# A nanobody against a DUF2797 domain-containing protein

The target, a DUF2797 domain-containing protein from Bacillota, meets this nanobody with a surface of helices and loops. An aromatic patch and exposed leucines offer nonpolar contact, loop backbone offers hydrogen bonds, and several lysines and arginines supply positive charge. All structures and outcomes here are computed predictions, plausible but untested by experiment.

Target sequence: MIRDLLLRIGDGVVDYHLLLDEQEIALNPLLGGRVAIRFTGERRCVYCGRRASKLFNNGSCWPCFRRLAINDLCQVKPTLCHYETCREPEWGDAHCMIPTYVYLARSSDVKVGITRSLPGRWLDQGAVEAVPIARVPNRKMAGELEAFLTQYVADKTNWRRMLKGEVADADLLAERSRLLELIPAEFRPYVLPDEEVRSFTYPLKAPPPKLASCDLEKGDVEGTLLGMKGSYLVLDTGVLNVPKFAGYVVTFEAG

Starting nanobody: EVQLVESGGGLVQAGGSLRLFCAASGFDFDLYIMAWLRQAPGKRREWVAYILDEDTKRYADSVRDRFTISRDNAKNTVSLQMNSLKPEDTAIYFCAAIPIRIQGEDDDPDDFDHWGQGTQVTVSS

Co-folded model of the target and the binder:
Amino acid sequence: MIRDLLLRIGDGVVDYHLLLDEQEIALNPLLGGRVAIRFTGERRCVYCGRRASKLFNNGSCWPCFRRLAINDLCQVKPTLCHYETCREPEWGDAHCMIPTYVYLARSSDVKVGITRSLPGRWLDQGAVEAVPIARVPNRKMAGELEAFLTQYVADKTNWRRMLKGEVADADLLAERSRLLELIPAEFRPYVLPDEEVRSFTYPLKAPPPKLASCDLEKGDVEGTLLGMKGSYLVLDTGVLNVPKFAGYVVTFEAG
Amino acid sequence: EVQLVESGGGLVQAGGSLRLFCAASGFDFDLYIMAWLRQAPGKRREWVAYILDEDTKRYADSVRDRFTISRDNAKNTVSLQMNSLKPEDTAIYFCAAIPIRIQGEDDDPDDFDHWGQGTQVTVSS
């Protein structure tokens, strides 16, 4: 089953691996060749391995959706953190009660986001540039600052513009300076006014010829692999968001 | 058209009780997480409670043990029973709905998808 799309800083460009169960498939060497991803019709929970007719979030069966902290609403909305009644207190301490970055990224419009570690979330969103602006004691506090900043800056990536390379012409350092003047006093001890902008290059040389989303439930995904950016595979036949199909049991063919 | 309509707000003395209701229409209510948020004058909007089902409810620390969220899927309503009210509970209370994310459909993780216009609760000392 599809588990993940792994993105790593490579020499000059981001390196992509498709994770099918325990098998890592390097994708960058396959560029320009034909690939096929064929859905078997079977879905499994990425957490418990149980067969399911329907998956929730990013590959969860209903029991794991209700039980696991990673599936709780606070993982989408950090300000809803309910620490004293966390579904899994030890998981929460390890993943939410740790220093967390607030950042700006150029993936389409300039956007604000939060992340536990760099550069992973920047790569998943297809950011061409990013800069951290604060590092706060925990994820809830990061979410509170992010939520405040969304009055002044976007919090989402437009994936069509990201894939087309239509990135807002903006100076991230100027944006950081502007936003840091606006923040509430409680966040000021945690600002990072001197962090350097980081830049990223993806293995996608031209805009996708087709922006039609591939859907494994509607048919096999096959064509010439033209590139990758963010969480997307770009084929001549369309674009595939890989995490959207986590838990889908597929076969992968190259050649 | 999606609608969330709050009712039951009003003026109450400290120590008193109110019950808020939210009537929902225009979407498949059973497939949504329902929530209450509040906003006091000059303050940021803060969450109060949310409910997936009667076995899965969560509350902000400031209201735990005083407030109870419930939902009635047959009537498409969510309610908030507010007991032992304090002046600090004075705010506009908003009903909100977030879809339960089914994989292979719309997967954009957003703010609460739907909001009511709010109902005023004023707690006098």

Residues are numbered sequentially along each chain, not by an antibody scheme. In the starting model, the nanobody binds mostly through its second and third binding loops, CDR2 and CDR3, with help from the framework.

## CDR2 and the surface around the target's His82

The first variant has arginine in place of Tyr50 and glutamate in place of Asp110, and its predicted engagement of the target wanes sharply. The binder's Tyr50 hydrogen-bonds to the target's Asp72 and His82 while lying against Leu73, Leu80 and His82. Arginine forms a salt bridge with Asp72 and still touches Leu73, but gives up the rest.

In CDR3, Asp110 pairs with the target's Lys156 and makes a backbone hydrogen bond to Lys77, whereas glutamate finds no lasting partner. The whole nanobody also shifts. Either mutation could be responsible, and neither is kept.

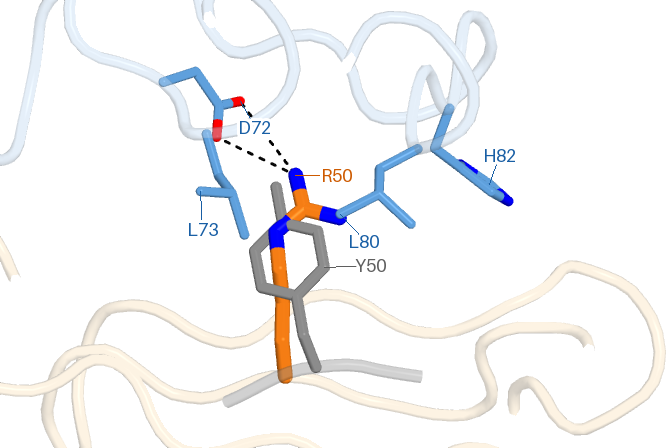
Arginine (orange) in place of Tyr50 (gray), with the target's Asp72, Leu73, Leu80 and His82 in blue. Throughout, dashed lines are the polar contacts of just the one model drawn; the text counts only contacts that most of the models share.

For the variant with glutamine in place of Arg58, the predicted affinity improves. The binder's arginine hydrogen-bonds to the target's His82 and the backbone of Thr85, but holds its positive charge near the target's Arg87. Glutamine bonds to both His82 and Thr85 without carrying a charge, so relief from repulsion is a likely explanation. Although some CDR3 contacts lapse, this becomes the best design so far.

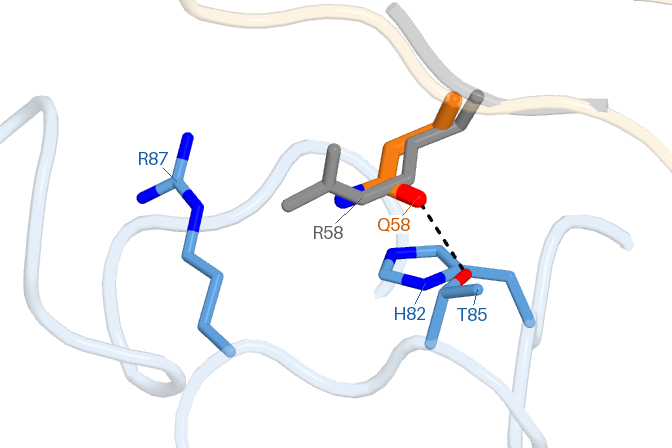
Glutamine in place of Arg58, with the target's His82, Thr85 and Arg87.

With lysine in place of Tyr50 and glutamine in place of Asp106, predicted binding comes out far weaker than for the best design so far. The mutations remove both the tyrosine ring and the charge with which the binder's Asp106 pairs with the target's Arg121. The variant cannot be placed reliably on the target, so there are no new contacts to interpret and no way to divide the blame. Both mutations are dropped.

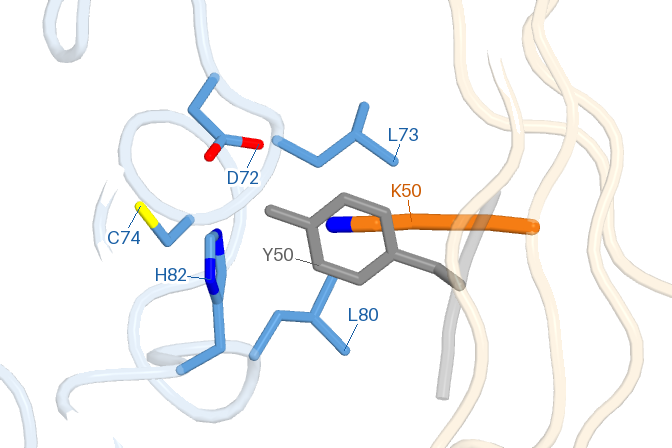
Lysine in place of Tyr50, with the target's Asp72, Leu73, Cys74, Leu80 and His82.

## CDR3 against the target's loop backbone

For the variant with leucine in place of Gly104, the computed strength of binding shrinks. Glycine only grazes the target's Asn57 and Asn58, while leucine rests against that Asn58 and makes a backbone hydrogen bond to Lys244. Next door, the binder's Gln103 gains contact with Lys244 but loses its hydrogen bonds to the target backbone at Gly59 and Ala246. Glycine allows backbone shapes that other residues resist, and may help to seat its neighbor. It stays.

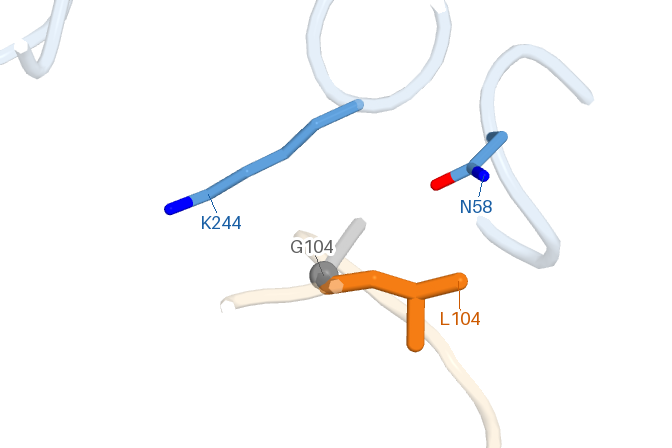
Leucine in place of Gly104, with the target's Asn58 and Lys244.

In the variant with methionine in place of Gln103, the modeled bond with the target is weaker than in the best design so far. Glutamine hydrogen-bonds to the target backbone at Gly59, Lys244 and Ala246. Methionine touches the target's Leu55 and Tyr248 and pairs with Leu55 backbone to backbone, but its side chain has no amide to replace those bonds. The site appears to value polar partners over nonpolar contact, and glutamine is retained.

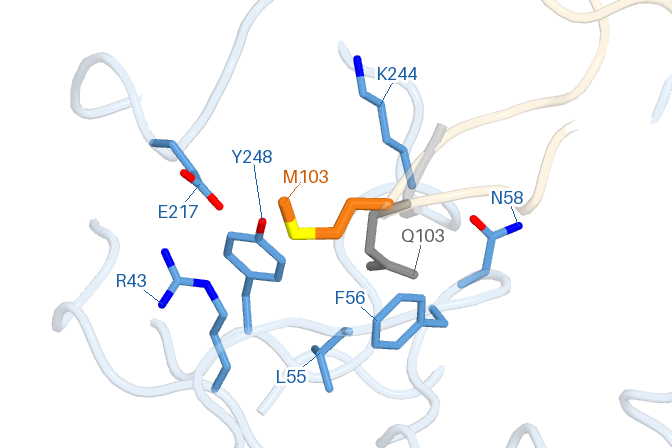
Methionine in place of Gln103, with target residues including Leu55, Asn58, Lys244 and Tyr248.

## CDR2 beside the target's His82 and Thr85

When asparagine is modeled in place of the binder's Gln58, the complex is stabilized. Asparagine, shorter by one carbon, still touches and hydrogen-bonds to the target's His82 but no longer bonds to Thr85. The binder's Tyr50 also stops leaning on His82. Since contacts are only lost, they do not explain the gain. Asparagine is carried forward.

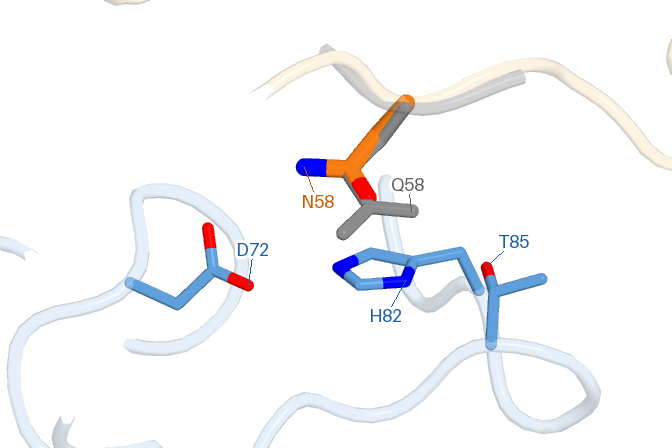
Asparagine in place of Gln58, with the target's Asp72, His82 and Thr85.

## The target's positively charged side chains

With asparagine in place of Phe112, predicted engagement of the target persists essentially unchanged. In the best design so far, this CDR3 phenylalanine has no consistent contact with the target, and asparagine makes none either. The binder's Trp47 trades a hydrogen bond to the backbone of the target's Thr79 for contact with Lys77, apparently at little net cost. Phe112 stays.

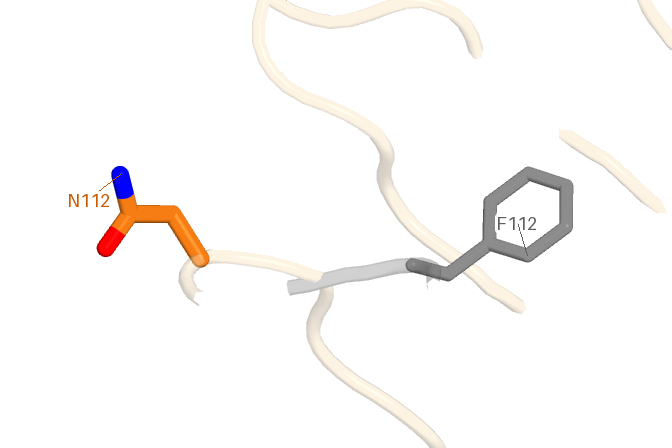
Asparagine in place of Phe112, with the previous binder laid onto the new pose and no target residue near enough to draw.

For the variant with glutamate in place of Pro109, the expected affinity holds steady. Neither residue keeps up a contact with the target, which suggests that adding negative charge achieves little unless it finds a partner. The mutation is not kept.

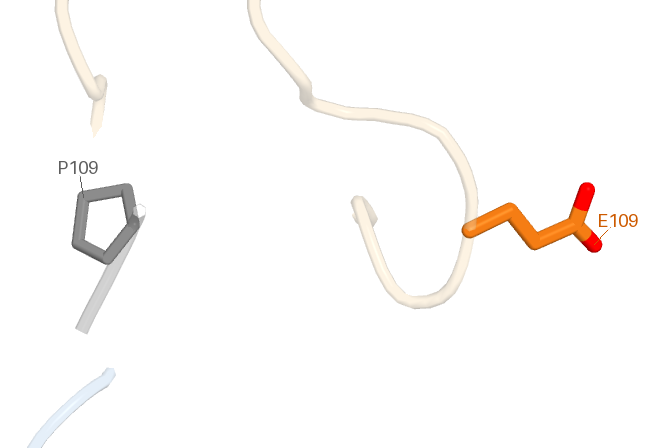
Glutamate in place of Pro109, with the previous binder overlaid on the new pose and no target residue within drawing range.

With asparagine in place of Thr56 and aspartate in place of Pro109, computed binding comes out stronger than for the best design so far. In CDR2, threonine merely brushes the target's Arg66 and Arg87, whereas asparagine hydrogen-bonds to Arg87. In CDR3, aspartate lies against the target's Lys156 and forms a salt bridge that the longer glutamate does not make. The binder's Gly104 also gains a bond from its backbone to that of the target's Lys244. Either mutation may account for the improvement, and both are carried forward.

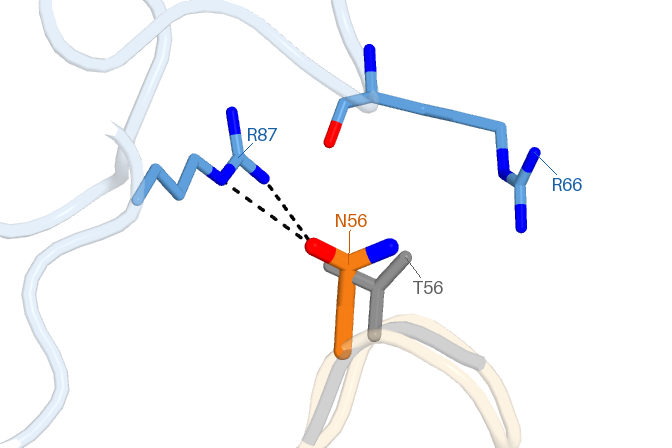
Asparagine in place of Thr56, with the target's Arg66 and Arg87.

## The aromatic patch

For the variant with tyrosine in place of Ile100, the predicted strength of binding shrinks greatly. Both side chains sit against the target's Phe56, Trp62 and Phe65, and the differences appear farther along CDR3. The binder's Gln103 loses its hydrogen bond to the backbone of the target's Pro243 and its close fit against Lys244, while Gly104 loses its backbone bond to Lys244. The bulkier ring probably nudges the loop out of position, even though its chemistry seems suited to an aromatic patch. Isoleucine remains.

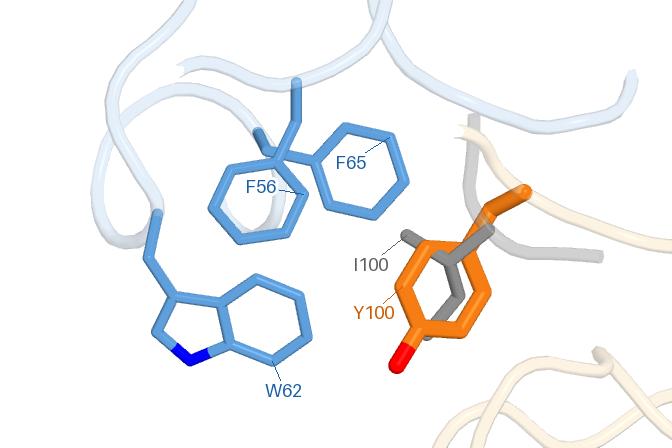
Tyrosine in place of Ile100, with the target's Phe56, Trp62 and Phe65.

## Polar and charged positions in CDR2 and CDR3

In the variant with arginine in place of Tyr59 and glycine in place of Asp109, the bond with the target is predicted to be weaker than in the best design so far. The binder's Tyr59 only skims the target's His82, and arginine has no stable contact. Glycine stays near the target's Val76 and Lys156 but cannot make the aspartate's salt bridge. That loss is a plausible cause, although the paired mutations leave it unproven. Neither is kept.

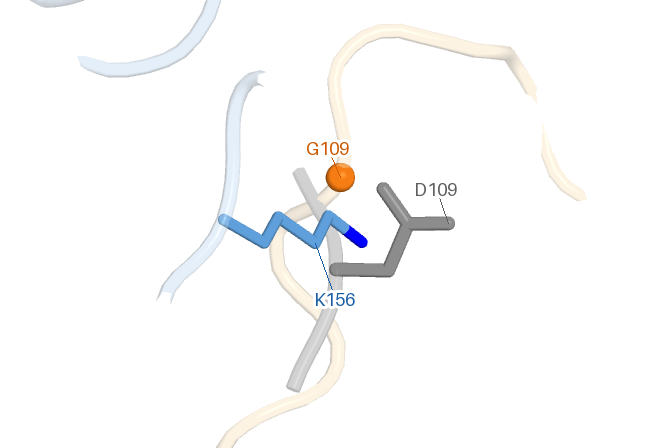
Glycine in place of Asp109, with the target's Lys156.

When proline is modeled in place of Asp111, the stability of the complex is largely unaffected. A salt bridge to the target's Lys77 gives way to a faint contact with Val76, and the binder's Gly104 loses its backbone bond to the target's Lys244. Both bonds thus seem dispensable here. Salt bridges can be worth little when water satisfies the charges nearly as well. With no gain from proline, Asp111 stays.

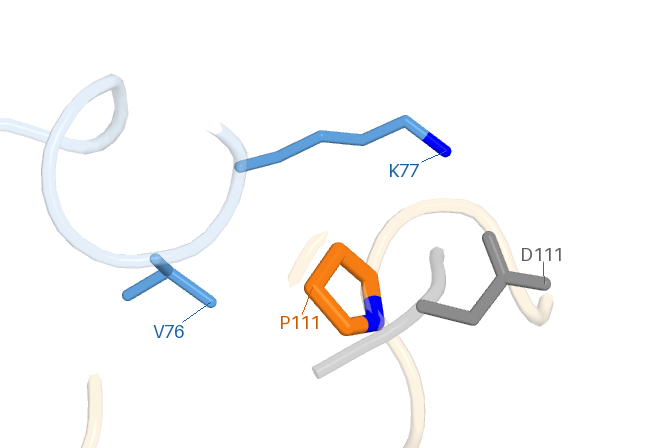
Proline in place of Asp111, with the target's Val76 and Lys77.

With threonine in place of Glu105, modeled engagement of the target remains much the same. Each residue makes only glancing contact with the target's Lys244, so the glutamate's charge probably contributes little. The binder's Gly104 again loses its backbone bond without evident cost. The mutation is not adopted.

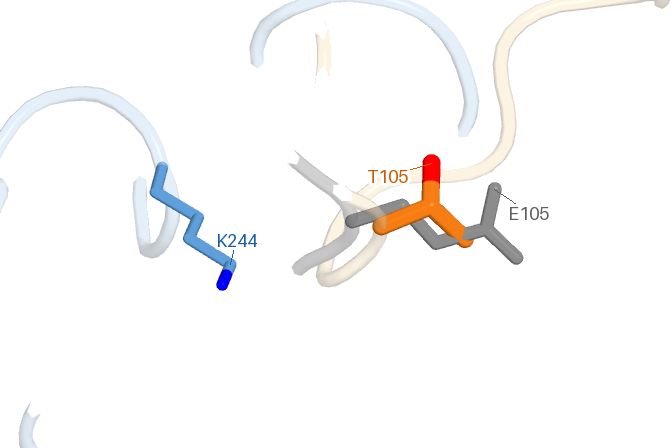
Threonine in place of Glu105, with the target's Lys244.

For the variant with valine in place of Asn56, the computed affinity holds about steady. The hydrogen bond to the target's Arg87 is replaced by contact with Arg66, and the binder's framework Arg44 gains a salt bridge to the target's Glu186. Either these changes compensate, or the hydrogen bond is worth little and the earlier paired gain owes more to Asp109. Asparagine stays.

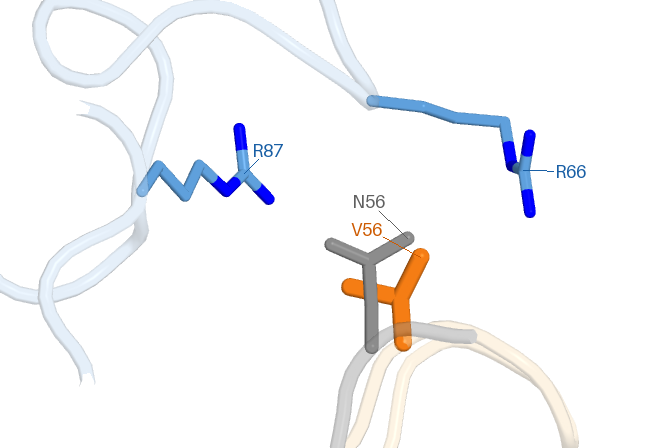
Valine in place of Asn56, with the target's Arg66 and Arg87.

## CDR2 over the target's leucines

With alanine in place of Tyr50, predicted binding comes out weaker than for the best design so far. Alanine scarcely reaches the target's Leu73 and Leu80 and cannot make the tyrosine's hydrogen bonds to Asp72 and His82. The binder's Asn58 picks up contacts with Asp72 and Leu80, but its Trp47 loses those with the target's Thr79 and His82. This mutation isolates position 50 and suggests that the site favors a broad ring with a hydrogen-bonding tip, which alanine, arginine and lysine all lack. Tyrosine is kept.

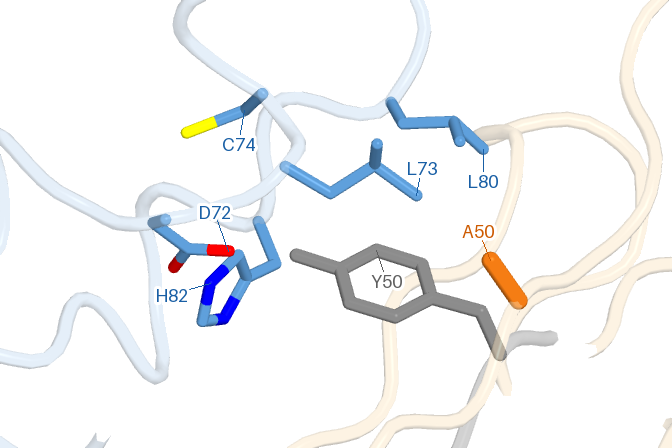
Alanine in place of Tyr50, with the target's Asp72, Leu73, Cys74, Leu80 and His82.

## The whole interface

The best design overall has asparagine in place of both Thr56 and Arg58, and aspartate in place of Pro109. It is predicted to bind far better than the starting nanobody, and its interface is modeled with confidence.

Final sequence: EVQLVESGGGLVQAGGSLRLFCAASGFDFDLYIMAWLRQAPGKRREWVAYILDEDNKNYADSVRDRFTISRDNAKNTVSLQMNSLKPEDTAIYFCAAIPIRIQGEDDDDDDFDHWGQGTQVTVSS

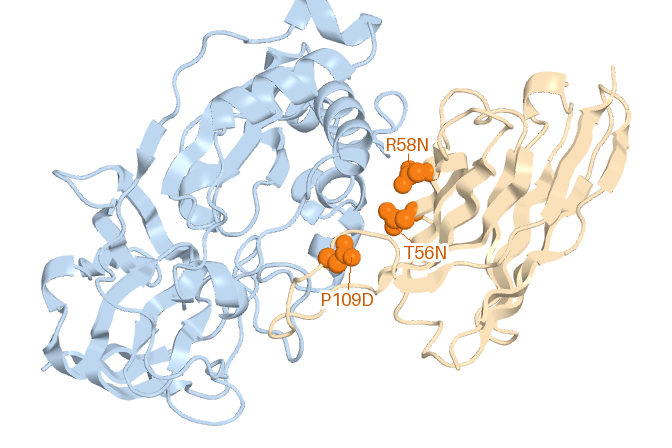
The final complex, with the target in pale blue, the binder in pale orange and the side chains that differ from the start as orange spheres.

In the binder's CDR2, the predictions favor tyrosine at 50, covering the target's Leu73 and Leu80 while bonding to Asp72 and His82, and a short, neutral amide at 58. In CDR3, they favor isoleucine at 100 on the aromatic patch, glutamine at 103 to bond with the target's backbone, and glycine at 104. Aspartate at 109, paired with the target's Lys156, probably helps, although it is never tested alone. Binder positions 56, 105, 111 and 112 tolerate the replacements tried.

The predictions argue against removing the binder's ring at 50, placing positive charge beside the target's Arg87, adding bulk at binder positions 100 or 104, and trading the amide at 103 for a nonpolar side chain.